The target is a RadC-like JAB domain-containing protein.

Target sequence: MFSTSVLDVPRPLIDPITSLVEALSVAALALPRPRNNGTIVLCMDQQQRGVHLFRTSYISRTTIHHIVRECCHVSSLHSVVLFSIRSVPPICPNDPFVLENITNTLNAAGLHLHDWVVIGAGGMYCPRSLVDPVDPWRHGSVCL

Starting minibinder: MTVKEKMDRFKKYQNRASGYYSKEQHIANLRIFYGYLLIKAKEKGDEEEIKEAESLYNEFLEEIKQ

Here is the predicted structure of the unmutated complex.
């Protein structure tokens, strides 16, 4: 888990979030105390500027629908970045199925999943990287 | 990405966290991910991809006998 200075964090509605490192710096502002198995949701507009940031519980069918409900109250919202925190370990072999479910449910509500980042003991990874060569972060992700 | 590339990436990520998985969990996770790859190959109807996934799975089964 990285901590960055407030001066380096992309400002909401002003600074586009153009890398995974920048997205992580924003997500760090919402880290729970104490740390738990949950999901941080970073909402972005079409210019990839942060417009909303909130926490929810462990990713499930119910949690994804809760995210959609929260997002329907946010004007200008185009896409989301999800940061799921797991106790240990970060990778789960079913993650590609979960990724499909998240993507399809968000798309049905008119929302784009920009990326899903899973954070656990021993590191982090993006489940899309298991199945998709395309990097949604133009400057490269912290490639996992 | 090929089936082999996807499998190699999964192994890479799991190995990075190897201290958090038992040997049995490592094997179980690999079986599940091979199953995912085979399901996706069958959904596409890609016979070459199906054969590759089956071949890699059989190779994996032989490796875990050691």
């Amino acid at each position: 888990m990285f901590s960055t200075s407030v001066l380096d964090v992309p400002r909401p509605l002003i600074d586009p979030i153009t890398s995974l490192v920048e997205a992580l710096s924003v997500a760090a502002l919402a880290l729970p105390r104490p740390r738990n198995n949950g999901t941080i949701v970073l909402c972005m507009d079409q210019q990839q500027r942060g417009v909303h940031l909130f926490r929810t519980s462990y990713i499930s069918r119910t949690t994804i629908h809760h995210i959609v409900r929260e997002c329907c109250h946010v004007s200008s919202l185009h896409s989301v970045v999800l940061f799921s925190i797991r106790s240990v370990p970060p990778i789960c072999p079913n993650d590609p199925f979960v990724l499909e479910n998240i993507t399809n449910t968000l798309n049905a509500a008119g929302l784009h999943l920009h990326d899903w980042v899973v954070i656990g003991a021993g590191g982090m990874y993006c489940p899309r990287s298991l199945v998709d060569p395309v990097d949604p972060w133009r400057h490269g992700s912290v490639c996992l | 990405m090929t089936v082999k590339e996807k499998m190699d990436r999964f192994k890479k990520y799991q190995n990075r966290a190897s201290g958090y998985y038992s040997k049995e969990q490592h094997i179980a996770n690999l079986r599940i991910f091979y199953g995912y790859l085979l399901i996706k190959a069958k959904e596409k109807g890609d016979e070459e991809e199906i054969k590759e996934a089956e071949s890699l799975y059989n190779e994996f089964l032989e490796e875990i006998k050691q």

All structures and outcomes here are model predictions, untested by experiment.

## Step 1: F10Q

What does F10Q do in the binder's first helix?

Computed binding goes down sharply, so the starting design remains the reference, the best design so far. F10 rests against the target's I91, P93 and L130, whereas the variant cannot be placed reliably. Polar glutamine probably suits this hydrophobic patch poorly.

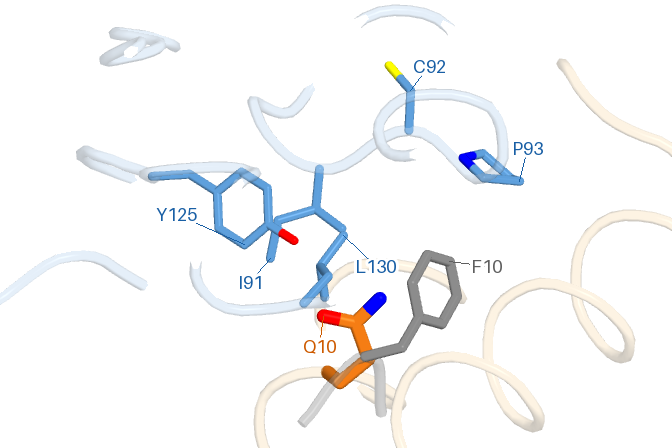
F10Q beside target I91, P93 and L130, with the old side chain gray, the new one orange and target residues blue. Each close-up shows one of several predicted models, with close polar atoms joined by dashes; some don't hold up in repeat predictions, and the text doesn't count them.

## Step 2: N29S+Y36W

How does N29S+Y36W fare in the second helix?

It comes out behind in the prediction. In the reference, N29 touches target P93, and Y36 lies against target P96, F97 and V131. The variant's position is uncertain, and neither the shorter serine nor the bulkier tryptophan can be blamed alone.

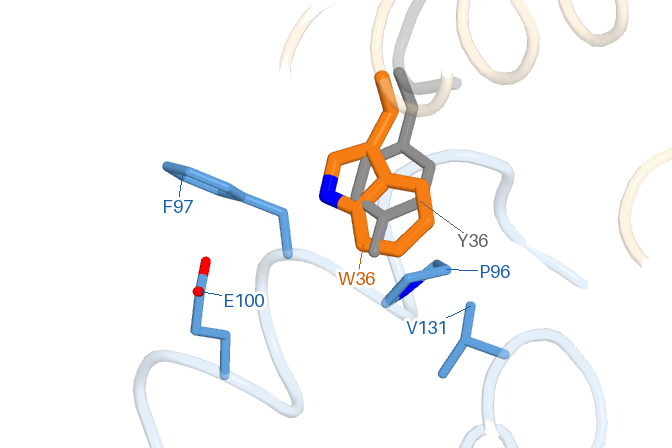
Y36W with target P96, F97, E100 and V131.

## Step 3: K6S+F33K

What about K6S+F33K, one substitution in each helix?

The variant is expected to be a much weaker binder, and has no dependable placement. The original K6 meets target V131, and F33 meets target L130. A charge beside that leucine may be costly, although shortening residue 6 could also contribute.

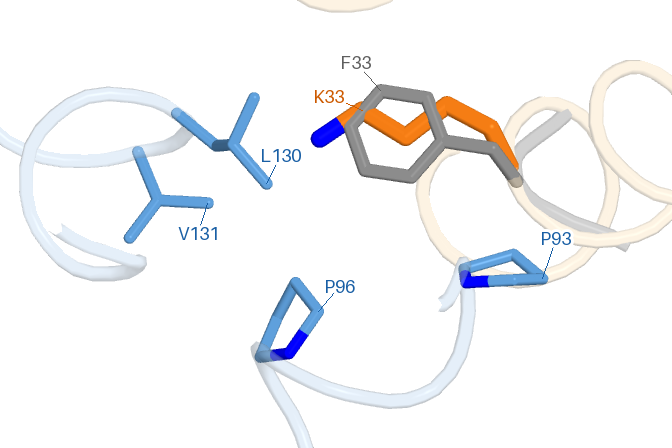
F33K, overlaid on the reference pose, near target P93, P96, L130 and V131.

## Step 4: M1V+F10Y

How does M1V+F10Y compare with the reference?

It is predicted to bind worse, with no clear binding arrangement. M1, ahead of the first helix, lies along target L130 through P133. Valine may lack that reach, or tyrosine's hydroxyl may sit badly in the hydrophobic patch that F10 covers.

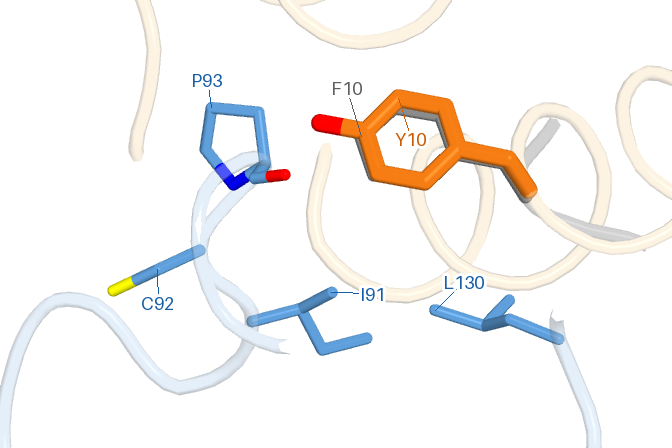
F10Y among target I91, C92, P93 and L130.

## Step 5: K40V

What follows from K40V in the second helix?

The calculation strongly disfavors it. K40 forms a salt bridge with target E100, which uncharged valine cannot do. The variant's own contacts are uncertain, but losing the charge pair is a plausible cause.

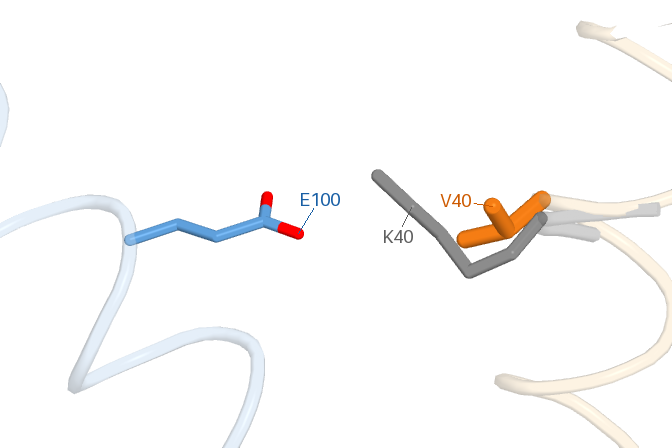
K40V, laid onto the reference pose, opposite target E100.

## Step 6: K6W+N29V

Where does K6W+N29V leave the design?

It falls far behind in the prediction and finds no reliable fit. A bulky ring replaces the lysine beside target V131, and a branched hydrocarbon replaces the asparagine beside target P93. This step cannot separate their effects.

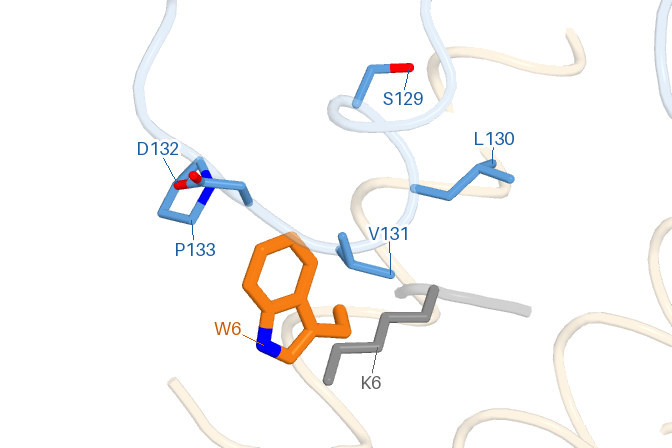
K6W along target S129 through P133.

## Step 7: Y21K+F33G

What is the effect of Y21K+F33G?

Computed binding drops steeply. Y21, in the loop between the helices, touches target P89 and I91 and hydrogen-bonds to the I91 backbone, while F33 covers target L130. Removing both rings probably strips away useful packing, though the variant's geometry is unresolved.

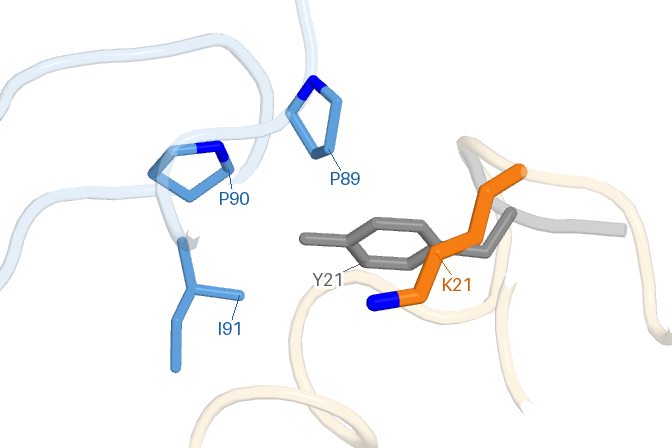
Y21K, superimposed on the reference pose, by target P89, P90 and I91.

## Step 8: K40P

How does the second helix respond to K40P?

The design is predicted to bind far worse, and its placement is doubtful. Like valine, proline gives up the salt bridge to target E100. It may also distort the helix, since it lacks a backbone amide hydrogen.

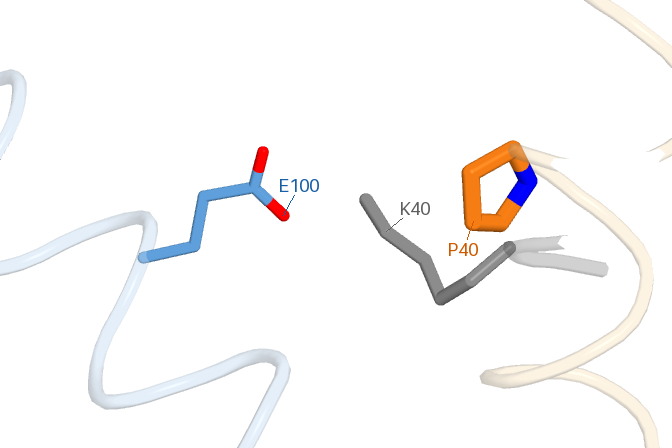
K40P facing target E100.

## Step 9: Y13H

What does Y13H mean for the first helix?

Computed binding stays about level, so the reference is unchanged. Histidine keeps tyrosine's contacts with target I91 and Y125 and its hydrogen bond to S129. It loses the contact with target L130 and a hydrogen bond to the L144 backbone, suggesting that these are dispensable here.

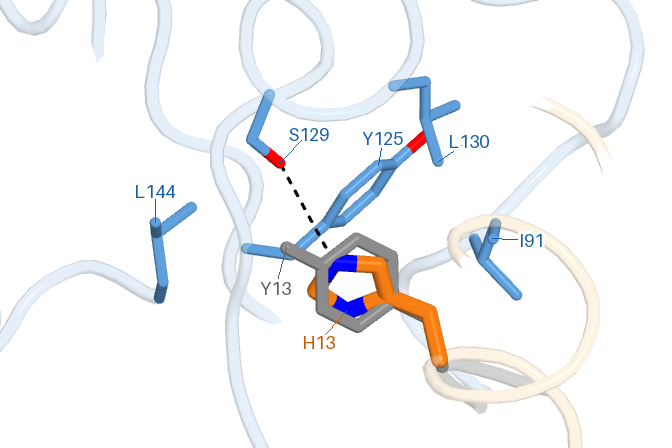
Y13H with target I91, Y125, S129, L130 and L144.

## Step 10: F10L+R16L

How does F10L+R16L, both in the first helix, turn out?

It is heavily disfavored by the calculation, with no trustworthy pose. Leucine may cover target I91, P93 and L130 less well than the F10 ring does. R16 only grazes target M124, but its replacement could matter too.

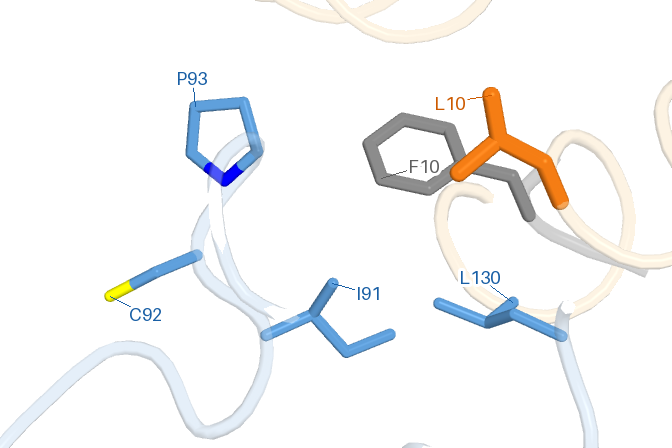
F10L against target I91, C92, P93 and L130.

## Step 11: K6F

What happens with K6F?

The result is expected to be a weaker binder. Lysine's flexible chain may settle against target V131 more easily than a rigid ring, but the variant is too poorly positioned to check this.

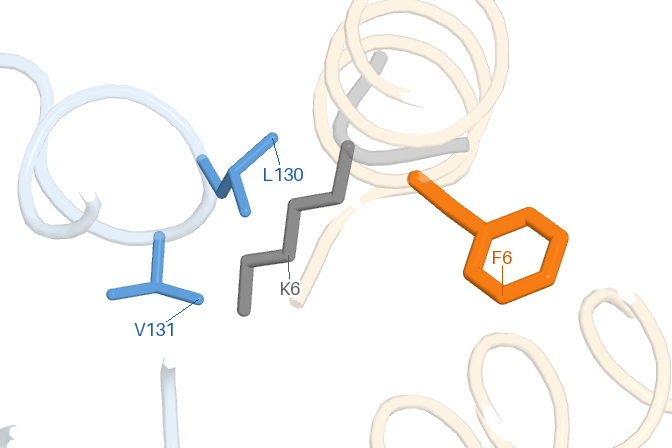
K6F, overlaid on the reference pose, beside target L130 and V131.

## Step 12: N29V

What does N29V do by itself?

It comes out far behind in the prediction, so it could account for step 6 without K6W. N29 touches target P93, while valine's contacts cannot be established. Branching close to the backbone may fit poorly there or unsettle the second helix.

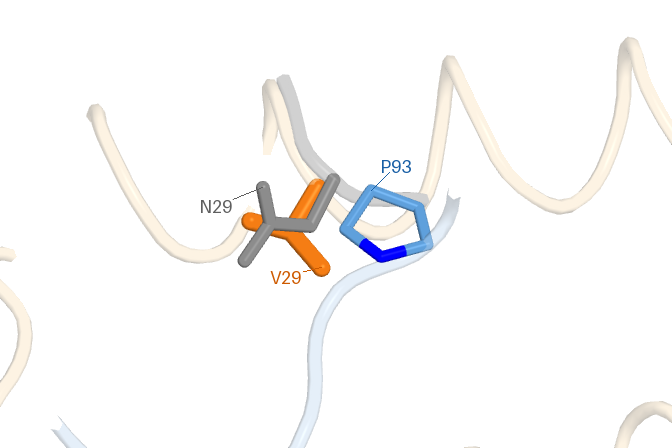
N29V next to target P93.

## Step 13: Y13E+Y20Q

How does Y13E+Y20Q play out in the first helix?

It is predicted to bind better and becomes the reference. E13 still touches target I91, Y125 and L130, without tyrosine's hydrogen bonds. Q20 keeps target P89 and A121 but loses V88, and binder R9 gains a contact with target L130. These changes, mostly losses, do not readily explain the improvement, and neither substitution can take sole credit.

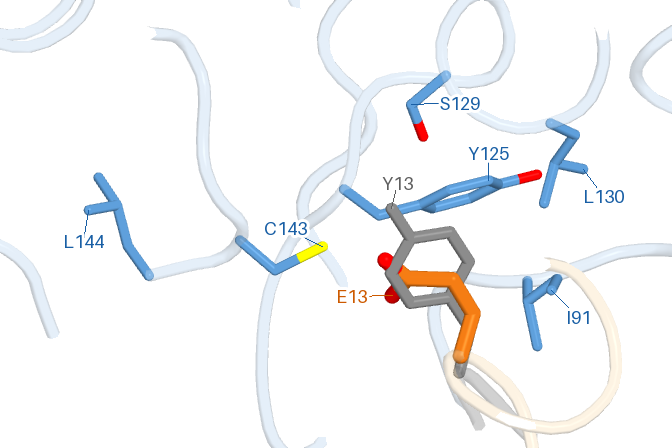
Y13E amid target I91, Y125, S129, L130 and L144.

## Step 14: R16Y+I32Q

What comes of adding R16Y+I32Q?

Computed binding goes down, and the pair is dropped. In this reference, R16 hydrogen-bonds to the backbone of target L144, whereas Y16 makes no lasting contact. On the second helix, Q32 touches target P93 as isoleucine does. The lost bond is a possible cause, but so is the added polarity at 32.

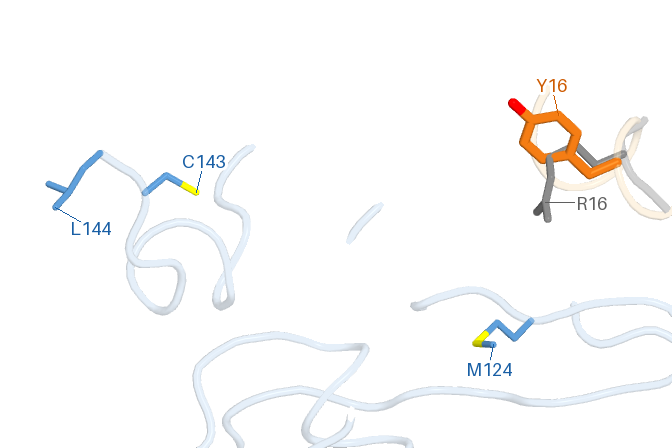
R16Y near target M124, C143 and L144.

## Step 15: F33R+Y36N

What does F33R+Y36N bring to the second helix?

It is expected to make a far weaker binder, with no settled position on the target. F33 now contacts target P96 and L130, and Y36 contacts P96, F97 and V131. Charged and polar replacements probably match this nonpolar surface badly.

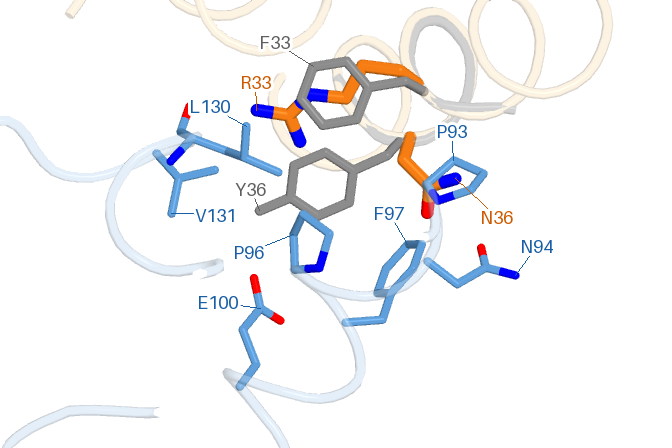
F33R+Y36N, laid onto the reference pose, over target P96, F97, L130 and V131.

## Step 16: A17Y

How does A17Y in the first helix compare?

It comes out far ahead in the prediction and is carried forward. Alanine only brushes target P90, while tyrosine spreads across P89, P90, I91, G122 and G123. The ring likely fills unused space against these loops, where prolines and glycines offer surfaces suited to an aromatic face. Elsewhere, binder F33 picks up target P93, and binder Q20 loses target A121.

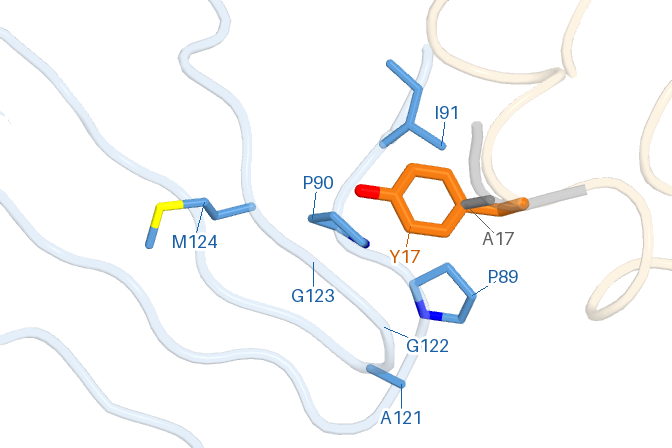
A17Y with target P89 through I91 and A121 through M124.

## Step 17: K6L+R16K

What results from K6L+R16K?

The calculation disfavors it by a wide margin, so the reference stands. L6 still touches target V131, but K16 loses the hydrogen bond that R16 now makes to the target M124 backbone. Binder M1 lets go of target V131 and D132, and target L130 trades binder R9 for E13. The losses may add up, though neither substitution is tested alone.

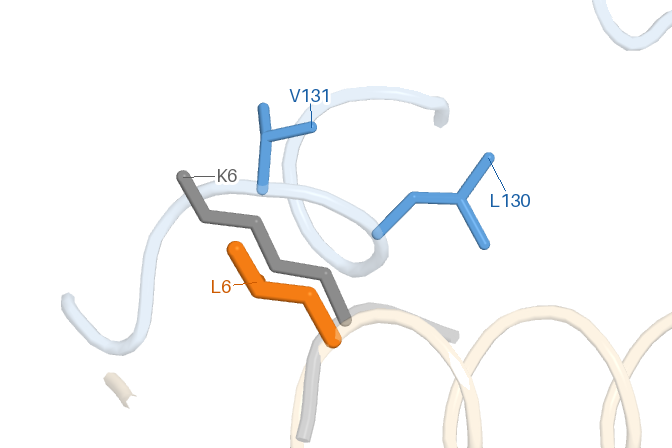
K6L beside target L130 and V131.

## Step 18: S18A+Y21F

Where does S18A+Y21F take the design?

Computed binding goes up, making this the reference. Residue 18 has no persistent target contact before or after. In the loop, F21 touches target P89 and I91 just as Y21 does, so the contacts leave the gain unexplained. Alanine may steady the first helix, or phenylalanine may better suit its nonpolar neighbors.

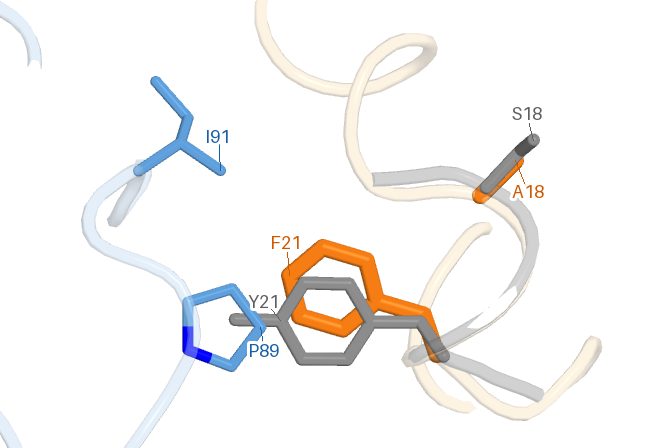
S18A+Y21F with target P89 and I91.

## Step 19: I32K

What does I32K do in the second helix?

Predicted binding is about the same, and the substitution is not kept. Lysine preserves the contact with target P93, perhaps through its hydrocarbon stem. Binder E43 also comes near the like-charged target E100, with no evident net cost.

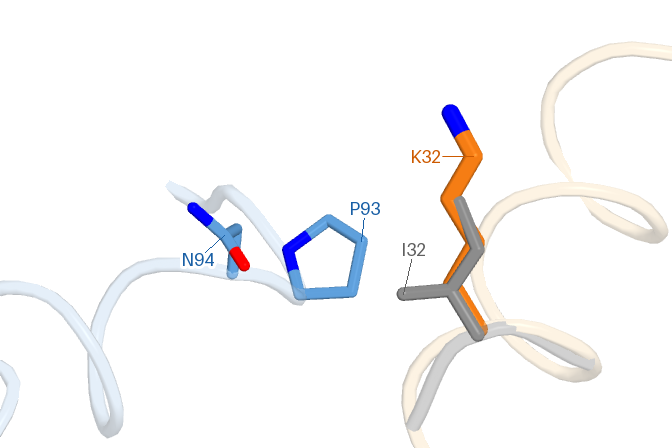
I32K by target P93 and N94.

## What does this target want from a binder?

The best design, from step 18, carries Y13E+A17Y+S18A+Y20Q+Y21F and is predicted to bind far better than the start.

Its sequence: MTVKEKMDRFKKEQNRYAGQFSKEQHIANLRIFYGYLLIKAKEKGDEEEIKEAESLYNEFLEEIKQ

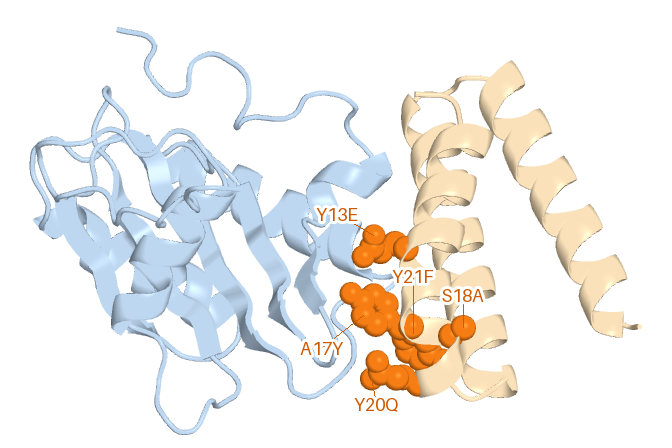
The final complex, with the target pale blue, the binder pale orange and side chains that differ from the start as orange spheres.

The predictions favor aromatic rings over the target's proline-rich, hydrophobic surface: binder F10 on I91, P93 and L130; binder F33 on P93, P96 and L130; binder Y36 on P96, F97 and V131; and binder F21 on P89 and I91. The clearest single gain is tyrosine at 17, which spans two target loops.

Around these rings, they favor keeping K40 paired with target E100, N29 beside target P93 and K6 beside target V131. Keeping binder M1 and R16 also looks prudent, although that evidence, as for 21, 33 and 36, comes only from paired substitutions. Binder positions 13 and 32 are more permissive, accepting histidine and lysine respectively, and E13 with Q20 is favored over the original tyrosines.

The calculation disfavors removing the charge at 40, putting valine at 29 or phenylalanine at 6, and every tested variant that replaces F10, F33 or Y36.